The target was darcynin from Mesoterricola.

Target sequence: MKYMVVMTMKFSSAWLAMPREQRNRFNETRLGPILGRYQERVRLRFFDAEAFRADVSDFVLFEFEDPKDYYFLMEELRDTELFTQDWITVKDLFLGIEGGYREFEKEMQHE

Starting nanobody, numbered sequentially along the chain: QVQLQESGGGLVQPGGSLRLSCAASGTTISEHQLGWYRQAPGKERELVASIGILDATYYAESVEGRFTISRDNVKNTLYLQMNSLKPEDTAMYYCRDRNTESWGQGTQVTVSS

Backbone model:
């Protein structure tokens, strides 16, 4: 069964005020190793949203089959400066199951 | 149809360099989770390097400091610069696009005298 988490967020002025080289270094040395460890277990997509909502700058889709993989990824991310220095603020977090109703219908037909 | 085509492999002496390319068609890779994997005969395929959201990069410990992953959004191409090559780097190298679940056909890298 495939799950999707949608995380909407806003990047802080502290993050935006950083020189691009410093942001790139964080992405390479802190964020990259974490995301690479989960490369095959959690698929991520990143979207700019600033033109569409004033209080949300971006959102991320996390797709996974095992909720433990998503949870462990989030534990590692929460330990980074993104969260410990409030470089982002999470606005909303949604969980959904792809095709859950169809899986239920298939089980009901196997009597 | 999404296609990934690797190139740039070959025979090189220890200490040499190669640059692998992975040209993508049928999709735009600029915001995708991309990776280079390698497989030596009789071994399992392993992740060597990846680049993902916000251009975050990862390198396996065995290649860190020697290999550099990058992408060119204009050419829609993923690269792997491999320096200080060792015999242990001998393998078939594959590019992978995690967002489209696509693999290339691979390019052989052989590091030998």
């Amino acid at each position: 069964m495939k799950y999707m988490v949608v995380m909407t967020m806003k990047f802080s002025s502290a993050w935006l005020a950083m020189p691009r080289e410093q942001r790139n270094r964080f992405n390479e040395t802190r964020l990259g190793p974490i995301l690479g460890r989960y490369q095959e277990r959690v698929r991520l997509r990143f979207f700019d949203a600033e033109a569409f909502r004033a209080d949300v700058s971006d959102f991320v889709l996390f797709e996974f089959e095992d909720p433990k993989d998503y949870y462990f990824l989030m534990e590692e991310l929460r330990d980074t400066e993104l969260f410990t220095q409030d470089w982002i603020t999470v606005k909303d977090l949604f969980l959904g199951i792809e095709g859950g109703y169809r899986e239920f219908e298939k089980e009901m037909q196997h009597e | 149809q999404v296609q990934l085509q690797e190139s740039g492999g070959g025979l090189v002496q220890p200490g040499g360099s190669l640059r692998l390319s992975c040209a993508a068609s049928g999709t735009t890779i600029s915001e995708h989770q991309l990776g280079w994997y390698r497989q030596a005969p009789g071994k399992e395929r392993e992740l060597v390097a990846s680049i993902g959201i916000l251009d975050a990069t990862y390198y396996a410990e065995s290649v860190e400091g020697r290999f550099t992953i990058s992408r060119d959004n204009v050419k829609n191409t993923l690269y792997l610069q491999m320096n200080s090559l060792k015999p242990e780097d001998t393998a078939m190298y594959y590019c992978r696009d995690r967002n489209t679940e696509s693999w290339g056909q691979g390019t052989q890298v052989t590091v030998s005298s």

All structures and effects on binding described here were computational predictions, and none was measured.

## Design 1: CDR2

Ile53Thr, Leu54Met and Ala56Ile sharply reduced predicted binding relative to the starting nanobody, the initial reference. In that reference, binder Ile53 and Leu54 covered a hydrophobic patch formed by target Leu31, Leu35, Leu44 and Phe46, while Ala56 sat against target Asn27 and Leu31. The mutant could not be placed reliably. Polar threonine may have suited the patch poorly, or isoleucine may have crowded position 56.

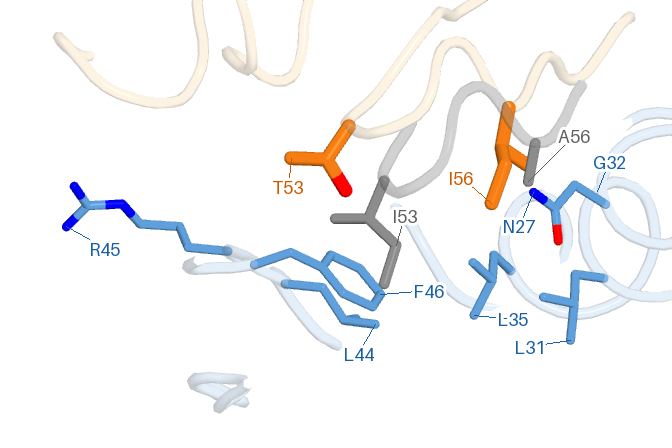
Ala56Ile and Ile53Thr near target Asn27, Leu31, Leu35 and Phe46, with old side chains gray, new ones orange and target residues blue. These views use one predicted model apiece and draw its polar contacts as dashes; only those that persist from model to model count as bonds in the text.

## Design 2: CDR1

Ile29Leu, Glu31Asp and Leu34Val left predicted binding essentially unchanged. Before and after, binder positions 29 and 31 had no lasting contact with the target, and 34 only grazed target Gln39. These conservative mutations were not kept.

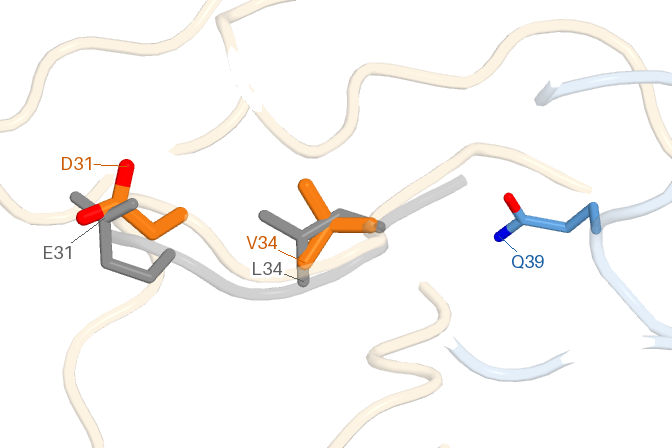
Leu34Val and Glu31Asp with target Gln39.

## Design 3: CDR2 and CDR3

With Ala56Asp, Arg98Met and Asn99Asp, predicted binding was greatly reduced, and no dependable complex emerged. Binder Arg98 had formed a salt bridge with target Glu40 and hydrogen bonds to the backbone of Gln39 and Glu40. Methionine could supply neither, and Asp56 probably put a charge beside hydrophobic target Leu31.

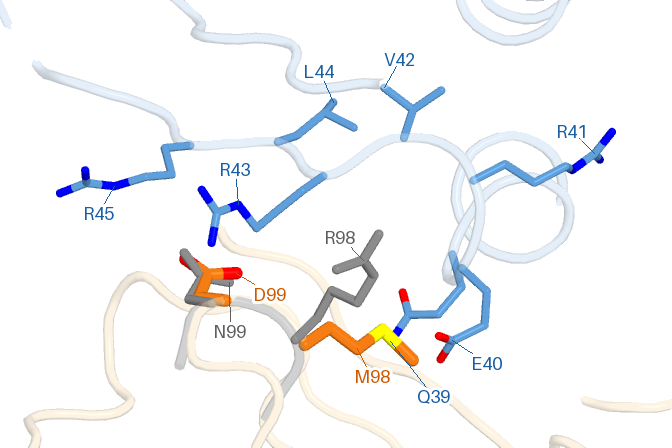
Arg98Met and Asn99Asp laid onto the reference pose near target Gln39, Glu40 and Arg43.

## Design 4: CDR2

Ser50Gln, Leu54Val and Tyr58Lys reduced predicted binding severely, leaving the pose uncertain. Binder Leu54 had reached target Leu31 and Phe46, which shorter valine might not do. Lysine also lacked the flat ring that Tyr58 had laid against target Pro33 and Gly36.

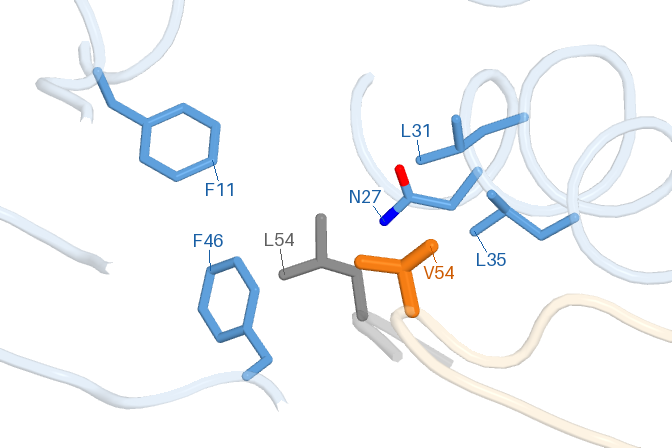
Leu54Val near target Leu31 and Phe46.

## Design 5: CDR2 and CDR3

Thr57Val, Tyr58Arg and Asn99Asp also greatly reduced predicted binding. Binder Thr57 and Asn99 had only brushed the target, making the loss of the Tyr58 ring over target Pro33 and Gly36 a plausible cause. Without a reliable pose, this remained an inference.

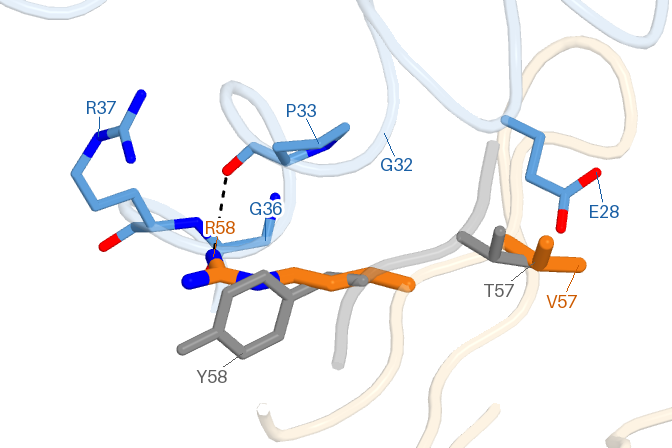
Tyr58Arg and Thr57Val near target Glu28, Pro33 and Gly36.

## Design 6: CDR1 and CDR2

Predicted binding was much reduced by Gln33Ala, Ile53Leu and Tyr58Trp, with no trustworthy placement. Alanine could not replace the hydrogen bonds from binder Gln33 to target Gln39 and the Leu44 backbone. The other mutations preserved hydrophobic or aromatic character but altered shape at existing contacts.

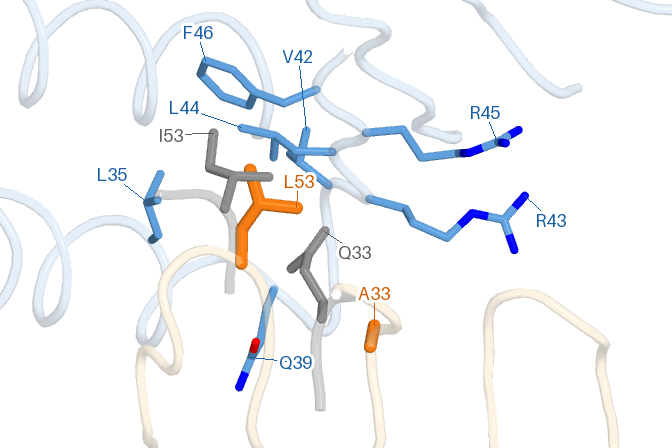
Ile53Leu and Gln33Ala near target Leu35, Gln39, Leu44 and Phe46.

## Design 7: All three loops

Gln33Leu, Leu54Asn and Asn99Glu strongly reduced predicted binding. No convincing pose was found, but the chemistry suggested a mismatch. Leucine removed the amide that had bonded to target Gln39, while asparagine brought a polar group to the site facing target Leu31 and Phe46.

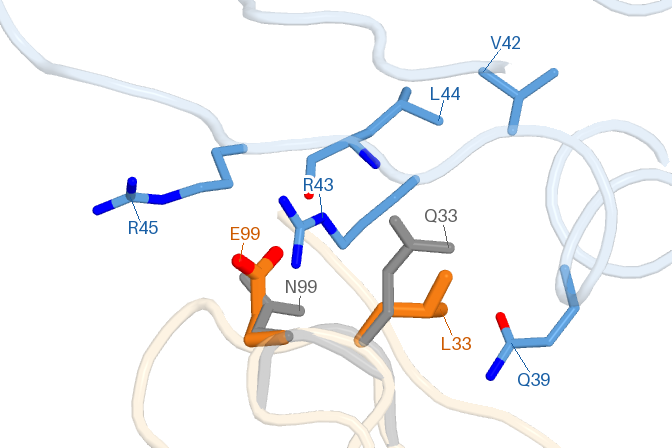
Gln33Leu and Asn99Glu laid onto the reference pose near target Gln39, Arg43 and Arg45.

## Design 8: CDR1 and CDR2

Combining Leu34Gly, Ala56Tyr and Tyr58Leu reduced predicted binding drastically and left the complex unresolved. Tyrosine may have been too large where binder Ala56 met target Asn27 and Leu31. The design also lost the ring over target Gly36, and glycine may have loosened the base of CDR1.

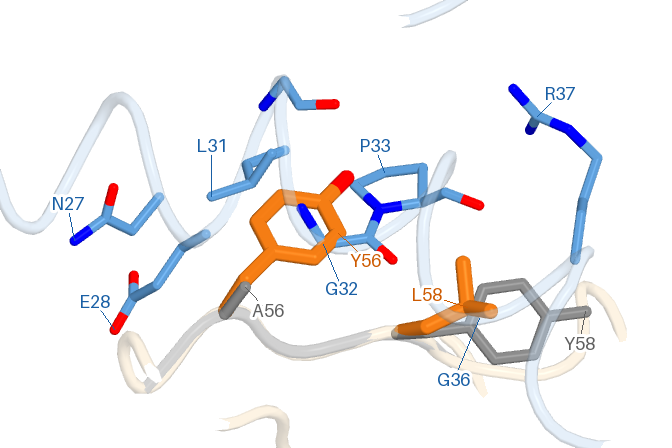
Ala56Tyr and Tyr58Leu laid onto the reference pose near target Asn27, Leu31, Pro33 and Gly36.

## Design 9: CDR2 and CDR3

Ala56Glu, Tyr58Arg and Arg96Lys left predicted binding far below the reference, without a settled pose. The first two put charges at largely nonpolar contacts along the target helix. Lysine retained the charge of binder Arg96 but might not have reproduced its salt bridge to target Glu40.

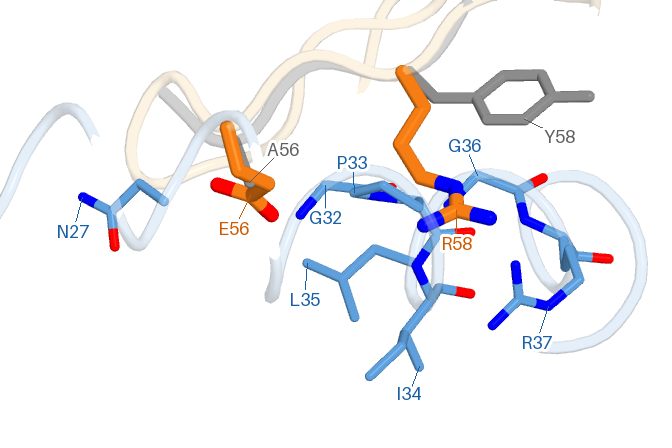
Ala56Glu and Tyr58Arg laid onto the reference pose near target Asn27, Pro33 and Gly36.

## Design 10: CDR2 and CDR3

For Thr57Ser, Tyr58Arg and Arg98Lys, predicted binding was again heavily reduced and the pose unreliable. Lysine offered fewer hydrogen-bond donors than binder Arg98 had presented to target Gln39 and Glu40. However, Tyr58Arg had appeared in other sharply reduced designs, so the cost of lysine was unclear.

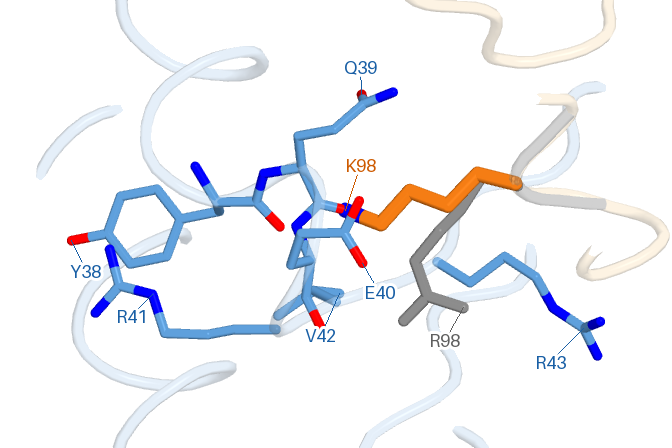
Arg98Lys laid onto the reference pose near target Gln39 and Glu40.

## Design 11: CDR1 and CDR2

Leu34Gln, Ser50Pro and Ala56Leu reduced predicted binding. Each added contacts: the binder's backbone at 34 bonded to target Gln39, Pro50 rested against Gly36 and Gln39, and Leu56 also reached Gly32. Yet target Gln39 lost its hydrogen bond to binder Gln33 and its contact with Leu47, and target Asn27 lost its bond to the Leu54 backbone. The new contacts apparently displaced more useful ones.

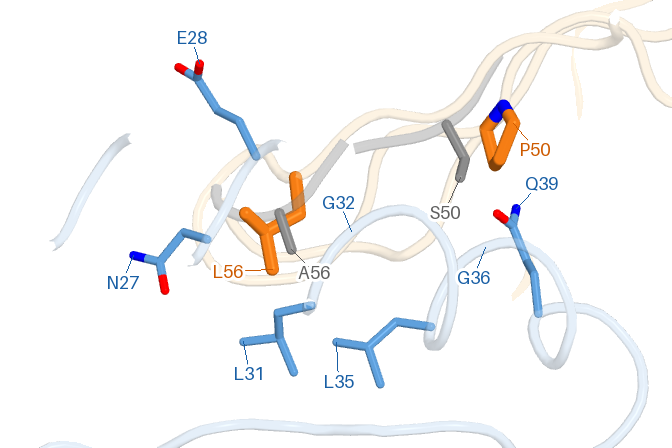
Ala56Leu and Ser50Pro near target Asn27, Leu31, Gly32, Gly36 and Gln39.

## Design 12: CDR1 and CDR2

Gln33Leu, Ile53Leu and Ala56Glu reduced predicted binding steeply, and the nanobody had no credible placement. The design removed an amide beside target Gln39, reshaped the contact with Leu35, Leu44 and Phe46, and added charge near Leu31. Any of these could have contributed.

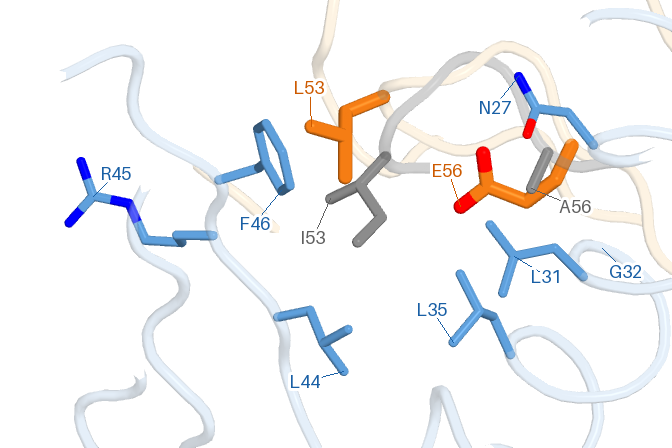
Ala56Glu and Ile53Leu near target Asn27, Leu31, Leu35 and Phe46.

## Design 13: CDR2 and CDR3

Predicted binding was markedly reduced with Ala56Ile, Tyr58Leu and Asn99Ser, a large loss that left no clear pose. Both CDR2 replacements were hydrophobic, suggesting that the target helix from Asn27 to Gly36 needed particular shapes, perhaps a small binder residue at 56 and a ring at 58.

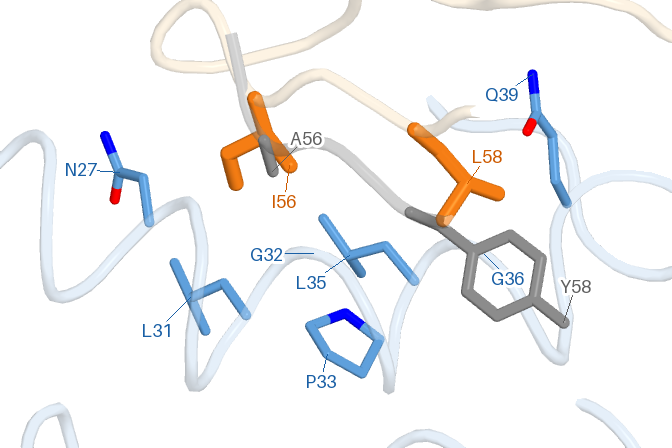
Ala56Ile and Tyr58Leu near target Asn27, Leu31, Pro33 and Gly36.

## Design 14: CDR2

Leu54Met and Thr57Ile improved predicted binding, and this design became the reference. Binder Met54 preserved leucine's contacts with target Asn27, Leu31 and Phe46 and also reached Phe11 and Trp15, plausibly because its flexible chain extended farther among the aromatic rings. Ile57 settled against target Glu28, which threonine had only skimmed. Binder Ile53 gained contact with target Arg45, while Ala56 lost Asn27.

Neither mutation was isolated, but the result suggested that the loss in design 1, which also carried Met54, involved its other mutations.

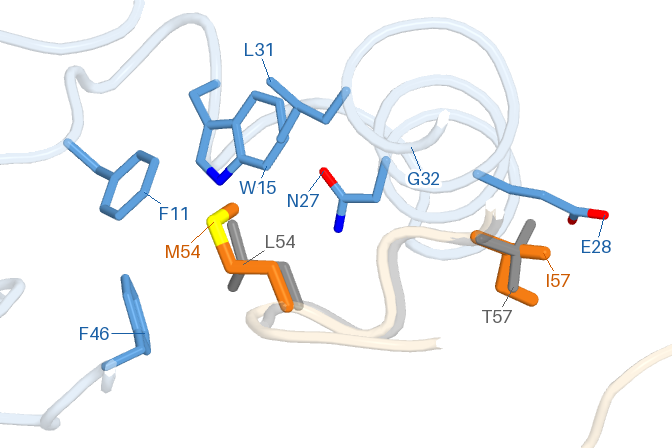
Leu54Met and Thr57Ile near target Phe11, Trp15, Glu28, Leu31 and Phe46.

## Design 15: CDR1 and CDR2

Adding His32Asp, Gly52Leu and Tyr58Phe improved predicted binding further, and all were carried into the new reference. Binder Leu52 lay against target Leu35 and Gln39 where glycine had made no stable contact, probably extending the hydrophobic cover. Phe58 kept a ring on target Gly36 but lost Pro33, and position 32 still made no lasting contact.

Binder Ser50 and Asn99 gained hydrogen bonds to target Gln39 and Arg43, respectively. Binder Gln33 lost its bond to Gln39, and Tyr37 and Arg98 lost their packing against target Glu40.

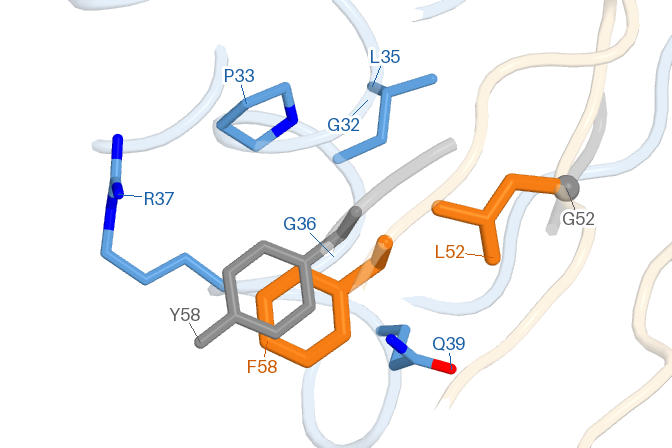
Tyr58Phe and Gly52Leu near target Pro33, Leu35, Gly36 and Gln39.

## Design 16: CDR1 and CDR3

Ile29Leu, Leu34Val and Asn99Gln greatly improved predicted binding, making this design the reference. Their own contacts did not explain the gain: binder positions 29 and 34 stayed out of steady contact, and Gln99 gave up asparagine's hydrogen bond to target Arg43.

Nearby, binder Asp32 now lay against target Arg45 and bonded to the Phe46 backbone, while Gln33 traded its bond to the target Leu44 backbone for one to Gln39. CDR1 may have shifted. Ile29Leu and Leu34Val had made no apparent difference in design 2, so any benefit from them probably depended on the surrounding sequence.

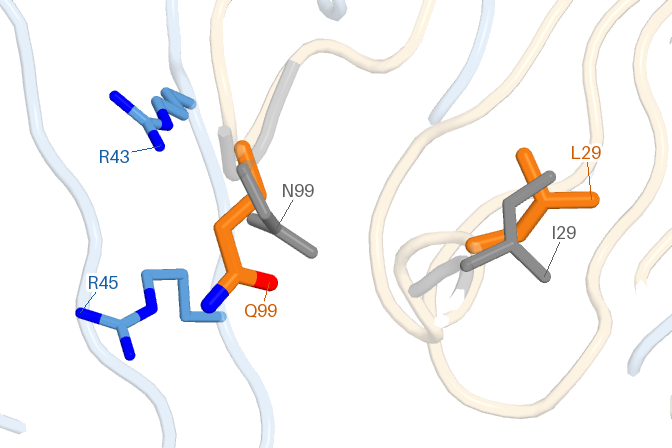
Asn99Gln and Ile29Leu with target Arg43 and Arg45.

## Design 17: CDR2 and CDR3

With Ile53Val, Phe58Val and Gln99Glu, predicted binding was greatly reduced. Shorter binder Val53 kept target Leu44, Arg45 and Phe46 but no longer reached Leu35. Val58 still met target Gly36, though without a ring's broad face. Glu99 gained a salt bridge to target Arg45, which apparently could not offset the smaller hydrophobic side chains.

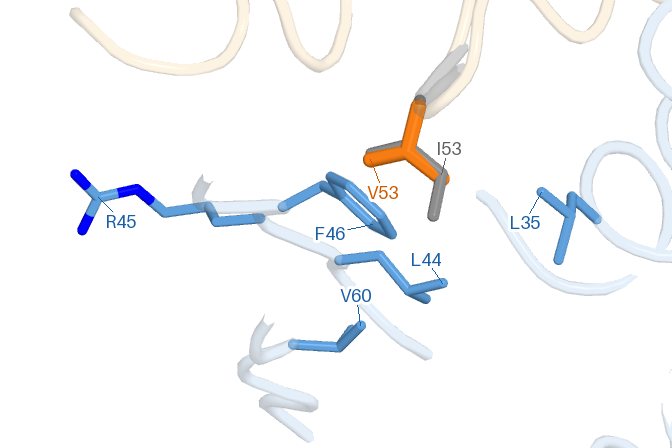
Ile53Val near target Leu35, Leu44, Arg45 and Phe46.

## Design 18: CDR2 and CDR3

Met54Phe, Phe58Tyr and Arg98Leu reduced predicted binding. Rigid binder Phe54 retained target Phe11, Asn27 and Phe46 but lost Leu31, while Tyr58 regained target Pro33. Leu98 forfeited the salt bridge to target Glu40 and the bond to the Gln39 backbone, a likely cost.

Binder Asp32 also lost its contacts, and Gln33 switched from target Gln39 back to the Leu44 backbone. A new hydrogen bond from binder Tyr37 to Gln39 did not appear to compensate.

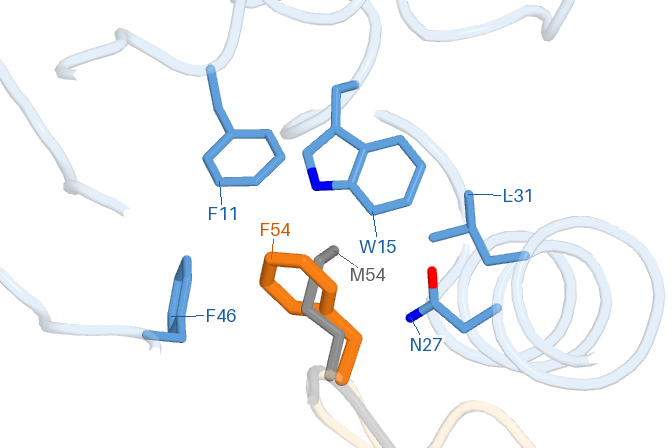
Met54Phe near target Phe11, Trp15, Leu31 and Phe46.

## What the predictions favored

Design 16 was the best overall, with a confidently modelled interface and much better predicted binding than the start. It carried Ile29Leu, His32Asp, Leu34Val, Gly52Leu, Leu54Met, Thr57Ile, Tyr58Phe and Asn99Gln.

Final sequence: QVQLQESGGGLVQPGGSLRLSCAASGTTLSEDQVGWYRQAPGKERELVASILIMDAIFYAESVEGRFTISRDNVKNTLYLQMNSLKPEDTAMYYCRDRQTESWGQGTQVTVSS

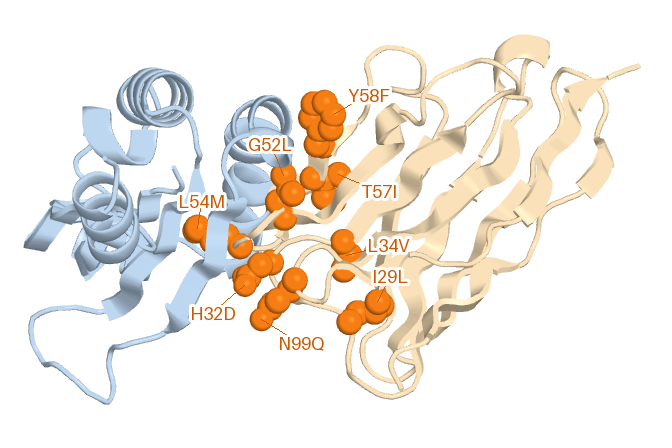
The whole final complex, with the target pale blue, the binder pale orange and side chains that differ from the start as orange spheres.

Because mutations came in groups, individual preferences remained inferences. The predictions favored well-fitted hydrophobic side chains over target Phe11, Leu31, Leu35, Leu44 and Phe46, supplied by binder Leu52, Ile53 and flexible Met54. Along the target helix, they favored small Ala56 at Leu31, Ile57 at Glu28, and phenylalanine or tyrosine at 58 over Gly36.

The polar side called for hydrogen bonds and complementary charge. Binder Gln33 and Ser50 bonded to target Gln39, with Leu47 alongside, while Tyr37, Arg96 and Arg98 engaged target Glu40. Binder Asp32 met target Arg45 and the Phe46 backbone.

Predicted binding was reduced in every design that replaced binder Gln33, Ile53, Arg96 or Arg98, put bulk or charge at 56, or made 58 anything but phenylalanine or tyrosine. The predictions favored avoiding those changes while extending hydrophobic contact through CDR2 and preserving the bonds to target Gln39 and Glu40.